The target is a DUF177 domain-containing protein from Ignavibacteriota: MAIKFNIGTLNEGSQTLELISDEKELGIGEGFLKEPLAISLELFKTTHQLDLKANINGTIFLECDRCLEKFEKKFNTSFQLIFVQQTHREEAFSEEEIRTYSPHMKSVDITTDIKEAVILTVPMKKLPDEKPDGSCSWCGRTKDFWKDILVEKSDDDD

The starting design is a 91-residue minibinder: QPERVTVLARIDRNGRIRLRARVEGPNLSRREVRRRRNQARAIARRLLRRFGIRIRIERAAGGYPRIRVPRDVEVRAFTDDNGTKYVQIQI

Modelled complex:
Amino acid sequence: MAIKFNIGTLNEGSQTLELISDEKELGIGEGFLKEPLAISLELFKTTHQLDLKANINGTIFLECDRCLEKFEKKFNTSFQLIFVQQTHREEAFSEEEIRTYSPHMKSVDITTDIKEAVILTVPMKKLPDEKPDGSCSWCGRTKDFWKDILVEKSDDDD
Amino acid sequence: QPERVTVLARIDRNGRIRLRARVEGPNLSRREVRRRRNQARAIARRLLRRFGIRIRIERAAGGYPRIRVPRDVEVRAFTDDNGTKYVQIQI
């Protein structure tokens, strides 16, 4: 299962592709996504090069680090790739965003790029957003609620 | 308020490391984003050399010493459903 397309079948110039991809196609983990990802690809093709901009919208499930309840986090993220035909030399600043493809086989696979872009949206501290008053937007608990429970907490540097 | 930079390292079965960075922050130009990504990857590669070497030593020798991570850096490691090892670093 893969997110693939053939560069050779693309018309030159600008075009947009809209894709839906689920967690199984991505290999990102069962129960990780609330629903399939909405992926928009903006493509600009020339004779020997394809510029690809991906925009990804989705919702992931996370376990709150404070109350341990499961919550949802909507995300939007994007990345860019440049595919250069193997016989064409390209001097680019970021080598990790530049890929080559064979003049005989022009299929490209962006499954891992999409998967990793999604993984990068996972915060290190898994907490829902706060409302302006400082309460949790998911469970509603306030900072005062936590003061009563966390009064015995030691220094985090232990 | 402060800008946030996160790096995801994929470690393949040969021990090769591929880095992807995400920069979050208001009003950053494309040049500034590129520079911060490159800086973050360099920092992450230096940190991963310490972790990566110890991970390889751990597999060969069966143990590793504790490593002190700077206070401003958060790290987590995990393995996906395909067995691919990842290390995520927030700088």

The site centers on a target helix that presents charged side chains (Asp113, Lys115, Glu116) next to hydrophobic ones (Ile119, Leu120). Beyond the helix, a loop runs from Val122 to Lys126, and another loop nearby carries the acidic Glu96 and Glu97. The binder meets this surface mainly with four strands, while its first helix lies near the acidic loop.

Every structure and every change in binding described here comes from computation, and none has been measured. Each mutant carries one swap and is compared with the parent sequence, meaning the best design up to that point.

## Tyr86 to Leu

Swapping Tyr86 to Leu, on the binder's fourth strand, is predicted to weaken binding. The tyrosine rests against the target's Glu116 and hydrogen bonds to it. Leucine is shorter and has neither the flat ring nor the hydroxyl. The mutant cannot be placed reliably on the target, so it is unclear which loss matters more.

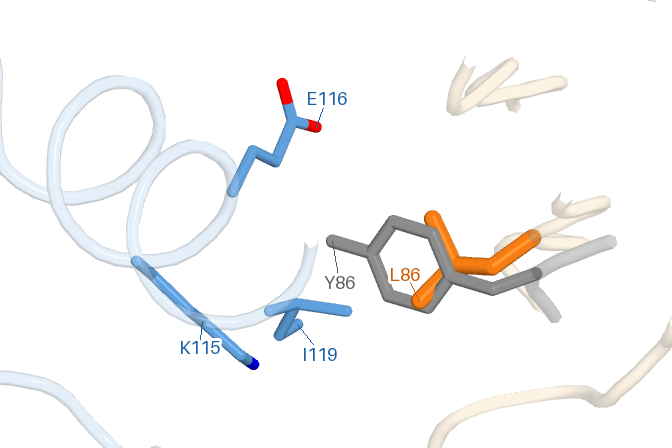
Tyr86 to Leu near the target's Lys115, Glu116 and Ile119, with the old side chain in gray, the new one in orange and target residues in blue. These views use one predicted model apiece and draw its polar contacts as dashes; some don't hold up in repeat predictions, and the text doesn't count them.

## Gln88 to Glu

On the same strand, Gln88 to Glu is computed to be unfavorable. The glutamine hydrogen bonds to the backbone of the target's Val122 and lies against Met124. Glutamate has nearly the same shape, but it carries a charge and cannot donate a hydrogen bond. No dependable model of this complex emerges, though the result suggests that the spot suits a neutral amide.

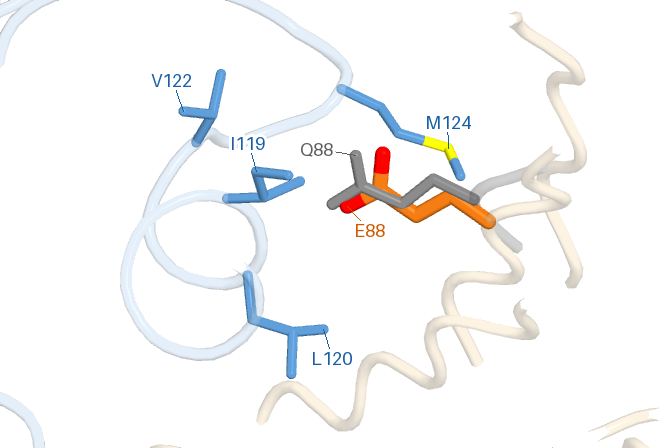
Gln88 to Glu, with the target's Ile119, Leu120, Val122 and Met124.

## Ile89 to Phe

Predicted binding is about the same when Ile89 becomes Phe. The isoleucine only grazes the target's Met124, and the phenylalanine makes no consistent contact. Neighboring side chains on a strand point in opposite directions, so with Gln88 facing the target, the larger ring probably points away.

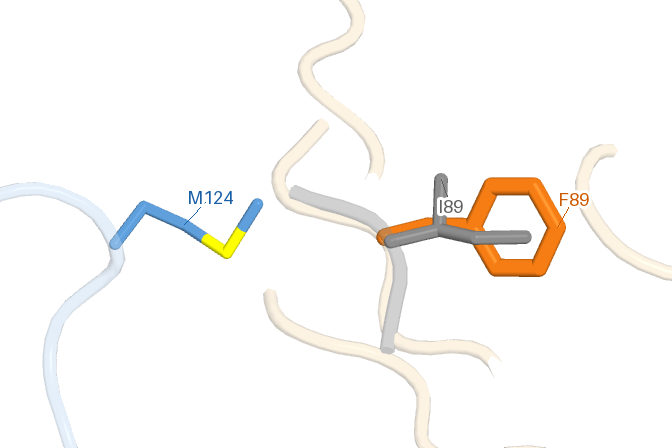
Ile89 to Phe, shown with the target's Met124.

## Arg20 to Leu

Arg20 to Leu, on the binder's second strand, is predicted to weaken binding severely. The arginine forms salt bridges with the target's Asp113 and Glu116, and packs against both of them and Leu120. It also sits close to the target's Arg99, a possible source of repulsion. Leucine would remove that repulsion, but it cannot pair with the acids, which seems to matter far more. The mutant's position on the target is too uncertain to interpret.

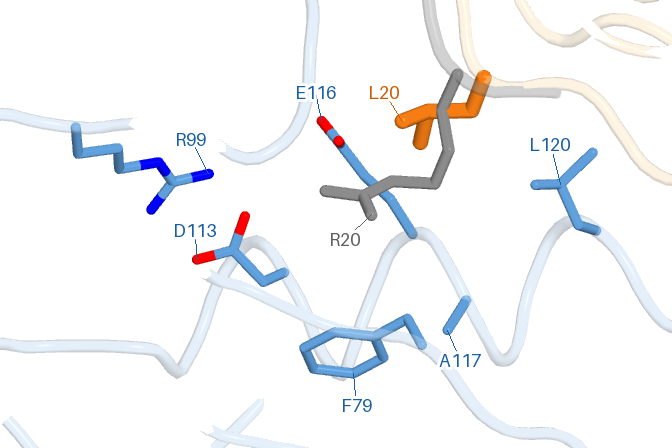
Arg20 to Leu among the target's Arg99, Asp113, Glu116 and Leu120.

## Leu8 to Val

Shortening Leu8 to Val is computed to be strongly unfavorable. From the binder's first strand, the leucine nestles against the target's Glu116, Ile119 and Leu120. Valine is also hydrophobic, but it branches closer to the backbone and has less reach. It plausibly leaves a gap in the middle of the interface, although there is no trustworthy model of the complex to confirm this.

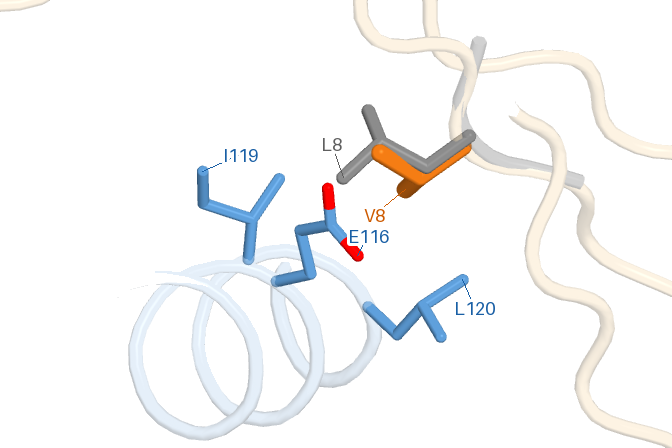
Leu8 to Val, facing the target's Glu116, Ile119 and Leu120.

## Arg22 to Glu

Reversing a charge on the second strand, Arg22 to Glu, is predicted to weaken binding. The arginine has no salt bridge here and instead lies along the target's Leu120 and Thr121. Glutamate keeps only Leu120. The binder's Arg20 also adjusts, giving up its salt bridge to Asp113 for a hydrogen bond to that residue's backbone, touching Ala117 and moving away from Arg99. Both the shorter reach and this rearrangement could contribute.

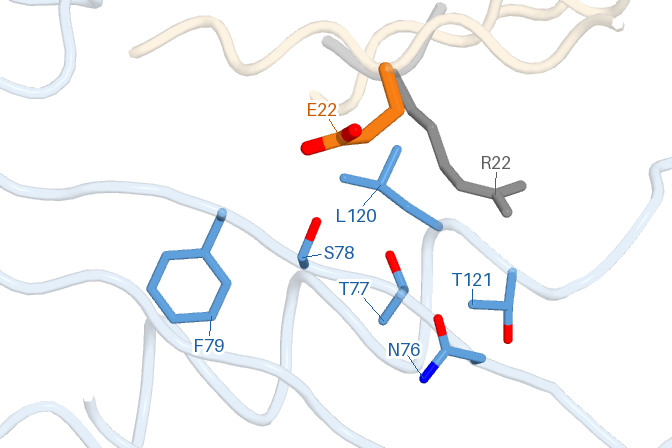
Arg22 to Glu, with the target's Thr77, Leu120 and Thr121 among the residues drawn.

## Arg76 to Glu

Arg76 to Glu, on the binder's third strand, leaves predicted binding essentially unchanged. The arginine packs against the target's Met124, whereas the glutamate just brushes Met124 and Lys126. Elsewhere, the binder's Arg41 loses its salt bridge to Glu97. A negative charge might be expected to suit Lys126, but no salt bridge forms, and the arginine's packing appears to be worth little.

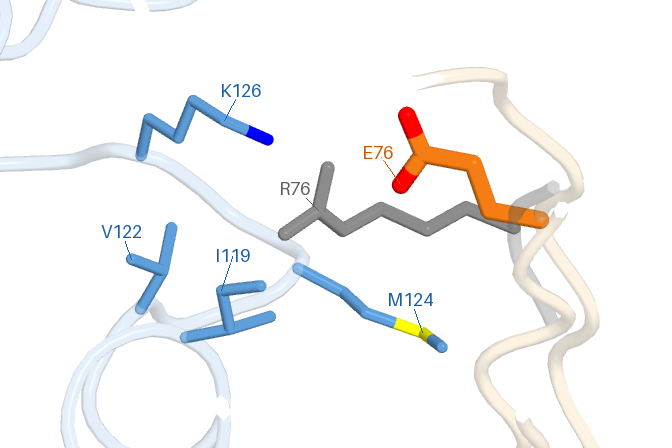
Arg76 to Glu beside the target's Val122, Met124 and Lys126.

## Arg34 to Glu

In the binder's first helix, Arg34 to Glu is computed to be roughly neutral. The arginine has no lasting contact with the target. The glutamate ends up near the like-charged Glu97, while the binder's Arg45 picks up packing against the target's Phe93. These effects may cancel, or both may simply be small at the rim of the site.

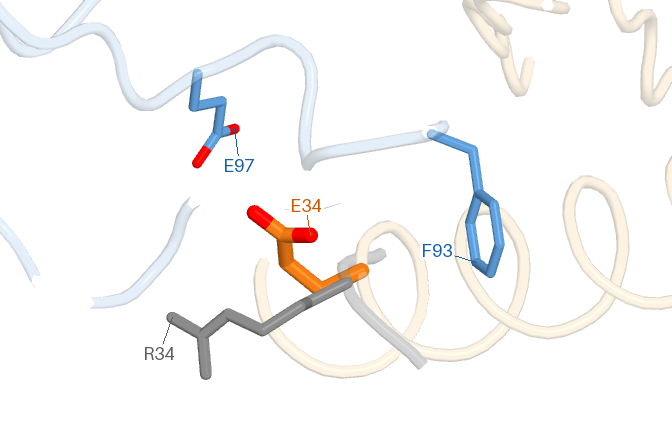
Arg34 to Glu, with the target's Phe93 and Glu97.

## Arg10 to Lys

The conservative swap of Arg10 to Lys, on the first strand, is predicted to weaken binding. Both residues form a salt bridge with the target's Glu116, and the mutant even adds packing between the binder's Arg76 and Val122, so the contacts do not explain the drop. One possibility is that arginine's broad guanidinium group holds a carboxylate better than lysine's single amine.

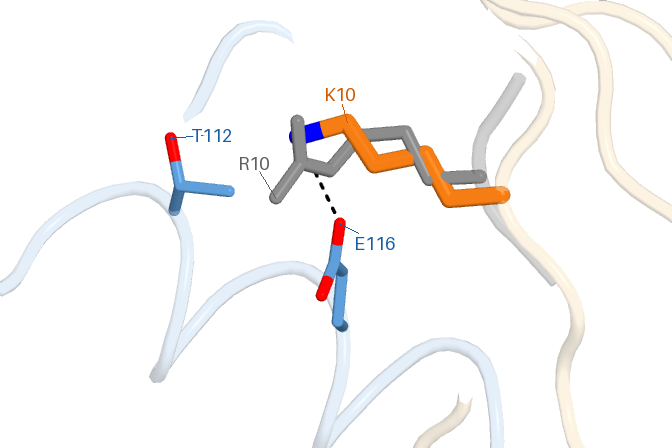
Arg10 to Lys next to the target's Thr112 and Glu116.

## Arg37 to Glu

Changing Arg37 to Glu makes no real difference to predicted binding. This helix residue has only a glancing contact with the target's Glu97, and the glutamate has none that persists. The binder's Arg41 loses its salt bridge to Glu97, while Arg10 gains packing against Glu116. Charge pairing with the acidic loop seems to count for little in this design.

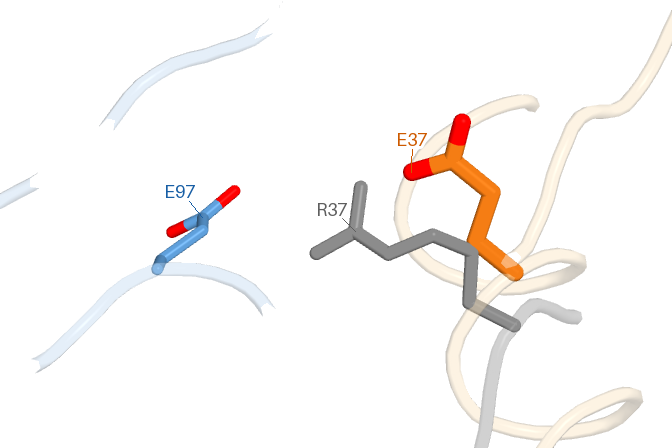
Arg37 to Glu, shown with the target's Glu97.

## Arg22 to Val

Arg22 to Val is computed to be unfavorable. Like glutamate at this position, valine stays against the target's Leu120 but loses Thr121. The binder's Tyr86 also loses its hydrogen bond to Glu116. Since an acidic and a hydrophobic replacement fare alike, arginine's length may be what helps in this parent sequence.

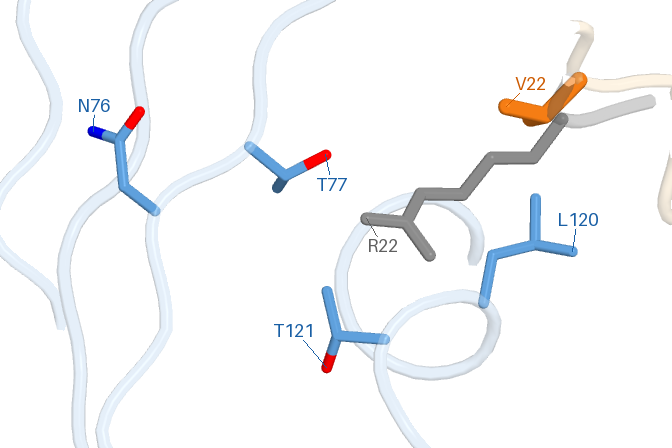
Arg22 to Val, with the target's Asn76, Thr77, Leu120 and Thr121.

## Arg76 to Gln

Swapping Arg76 to Gln is predicted to strengthen binding. Where the arginine only packed against the target's Met124, the glutamine keeps that contact and adds hydrogen bonds to Lys126 and to the backbone of Val122 and Pro123. An amide can both donate and accept, which may explain why it suits this loop better than either arginine or glutamate.

The interface also widens. The binder's Phe78 settles against the target's Ile28 and Phe32, and the backbone of its Asp81 hydrogen bonds to that of Gly27. Tyr86 loses its hydrogen bond to Glu116, so that bond looks dispensable. This mutant becomes the parent sequence.

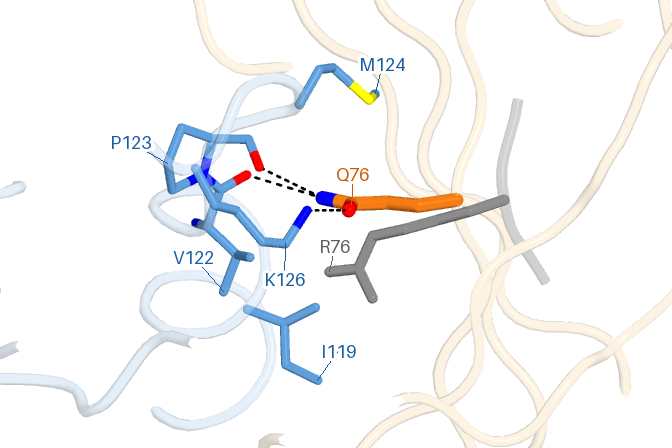
Arg76 to Gln beside the target's Val122, Pro123, Met124 and Lys126.

## Arg22 to Val, with Gln76 in place

In the new parent sequence, Arg22 to Val has no clear effect on predicted binding. The arginine now hydrogen bonds to the target's Thr77 and the backbone of Leu120, besides packing against Leu120 and Thr121. Valine retains only the Leu120 packing, and the binder's Arg20 draws away from Asp113 and Arg99.

In exchange, the binder's Asp80 meets Ile28 and its Tyr86 meets Lys115. The broader interface may absorb a loss that the earlier design could not, a reminder that a swap's effect depends on its background. Arg22 stays.

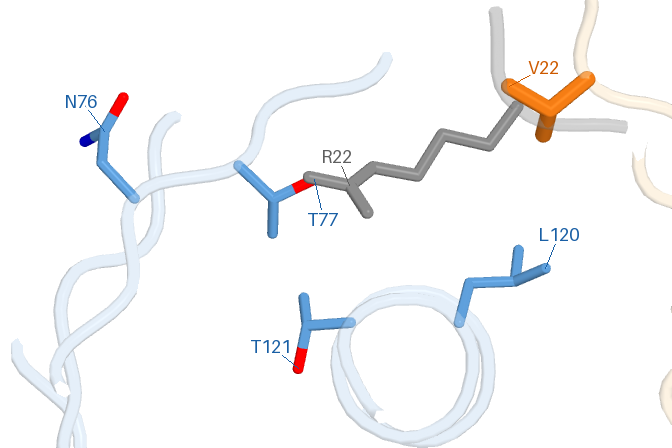
Arg22 to Val in the Gln76 design, with the target's Asn76, Thr77, Leu120 and Thr121.

## Arg10 to Glu

Arg10 to Glu is computed to be highly unfavorable. The salt bridge with the target's Glu116 gives way to two negative charges pressed together, and the binder shifts on the target. Its Leu8 comes off Ile119, and its Arg20 no longer packs against Asp113 or Leu120. Repulsion at this one spot appears to unseat the center of the interface.

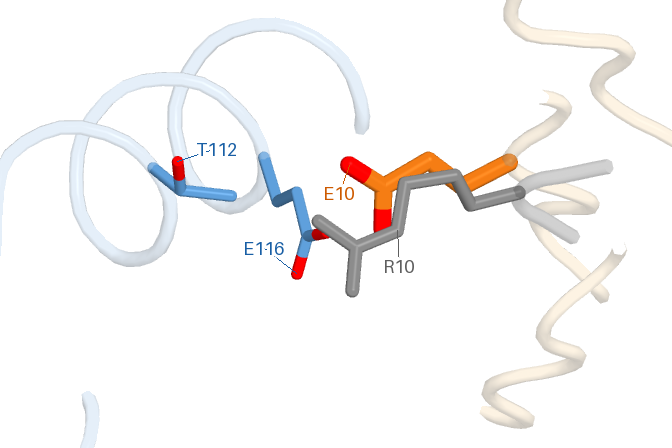
Arg10 to Glu next to the target's Thr112 and Glu116.

## Leu8 to Phe

Enlarging Leu8 to Phe is predicted to weaken binding sharply. The leucine fits against the target's Glu116, Ile119 and Leu120, while the mutant finds no convincing placement. A rigid ring is probably too bulky for the space. Taken with the valine result, this suggests that size and shape matter here as well as hydrophobicity.

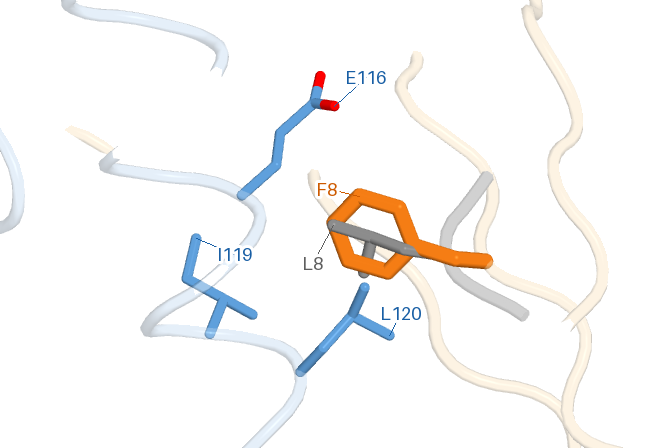
Leu8 to Phe, facing the target's Glu116, Ile119 and Leu120.

## Arg20 to Leu, with Gln76 in place

Arg20 to Leu is again computed to be very unfavorable. This time the complex can be modelled, and the leucine keeps the target's Leu120 but loses Asp113 and Glu116, salt bridges included. The binder's Arg22 also slips off Thr121, and its Arg41 parts from Glu97. A new salt bridge from Arg37 to Glu96 and packing of Tyr86 against Lys115 do not compensate. The acids on the target helix seem to need a positive partner in either background.

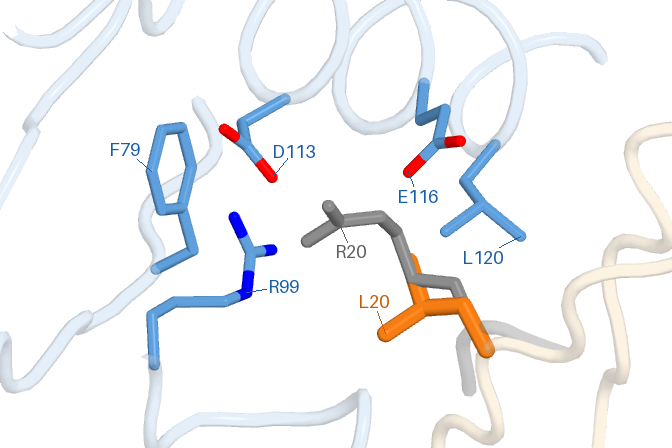
Arg20 to Leu in the Gln76 design, with the target's Arg99, Asp113, Glu116 and Leu120.

## Gly62 to Pro

In a binder loop away from the interface, Gly62 to Pro is predicted to strengthen binding. Neither residue makes a steady contact with the target, but the binder's Asp80 gains packing against Ile28 and Lys115. Proline restricts a backbone that glycine leaves flexible, so it may steady the fold, although the contacts cannot establish this. The swap joins Gln76 in the parent sequence.

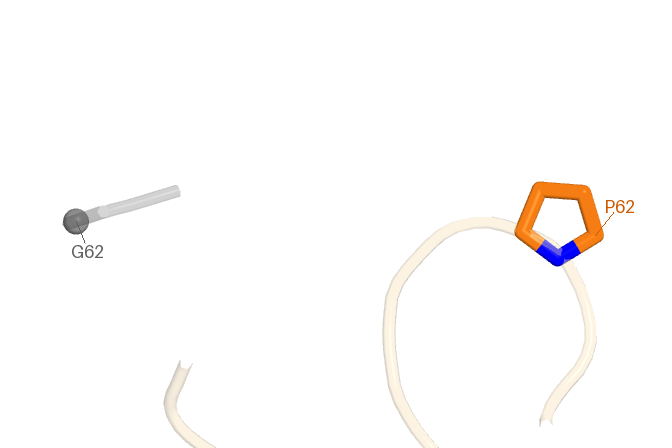
Gly62 to Pro, with the old binder laid onto the new pose and no target residue near enough to draw.

## Tyr64 to Pro

Tyr64 to Pro, in the same loop, is computed to be unfavorable. This position also stays clear of the target before and after, and the binder's Asp80 loses its packing against Lys115. The cause is probably indirect. A proline directly ahead of the binder's Pro65 may force an awkward backbone shape, or the fold may miss the tyrosine ring. The parent sequence keeps Tyr64.

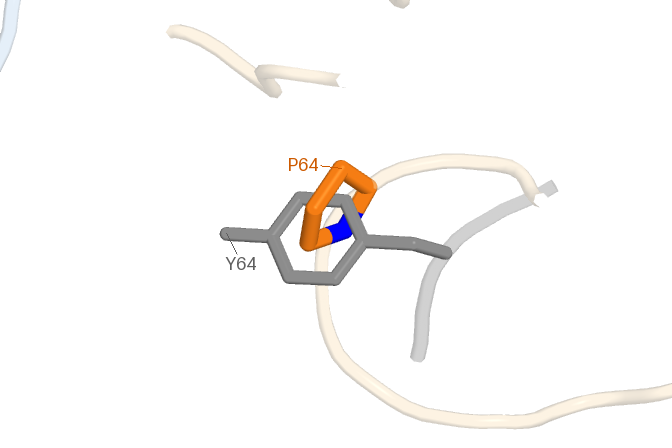
Tyr64 to Pro, with no target residue close enough to be drawn.

## What this target wants

The best design overall carries Arg76 to Gln and Gly62 to Pro. It is predicted to bind much more strongly than the starting design, and its interface is modelled with confidence.

Its sequence is: QPERVTVLARIDRNGRIRLRARVEGPNLSRREVRRRRNQARAIARRLLRRFGIRIRIERAAPGYPRIRVPRDVEVQAFTDDNGTKYVQIQI

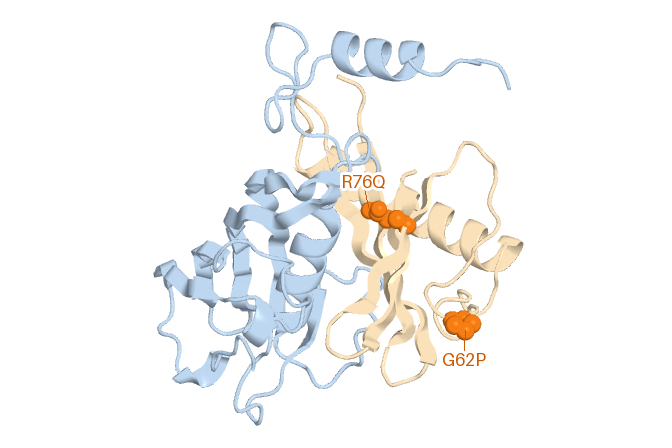
The whole final complex, with the target in pale blue, the binder in pale orange and the side chains that differ from the start as orange spheres.

At the target helix, the predictions favor a closely fitted hydrophobic residue flanked by positive charges. The binder's Leu8 suits Ile119 and Leu120, and Arg10 and Arg20 pair with Glu116, with Arg20 also reaching Asp113. Tyrosine is preferred to leucine at binder position 86, and arginine is the safest choice at 22, though valine is tolerated once Gln76 is present.

Along the target loop from Val122 to Lys126, the predictions favor glutamines at binder positions 76 and 88, which hydrogen bond to the backbone while resting against Met124. The binder's Phe78, Asp80 and Asp81 extend the interface toward the target's Gly27, Ile28 and Phe32, but were not themselves varied. Binder positions 34, 37 and 89 tolerate the swaps tried, and the remote loop benefits from proline at 62.

The computed outcomes argue against a smaller or bulkier residue at binder position 8, lysine and especially glutamate at 10, the loss of positive charge at 20, an acid at 22 or 88, and proline at 64.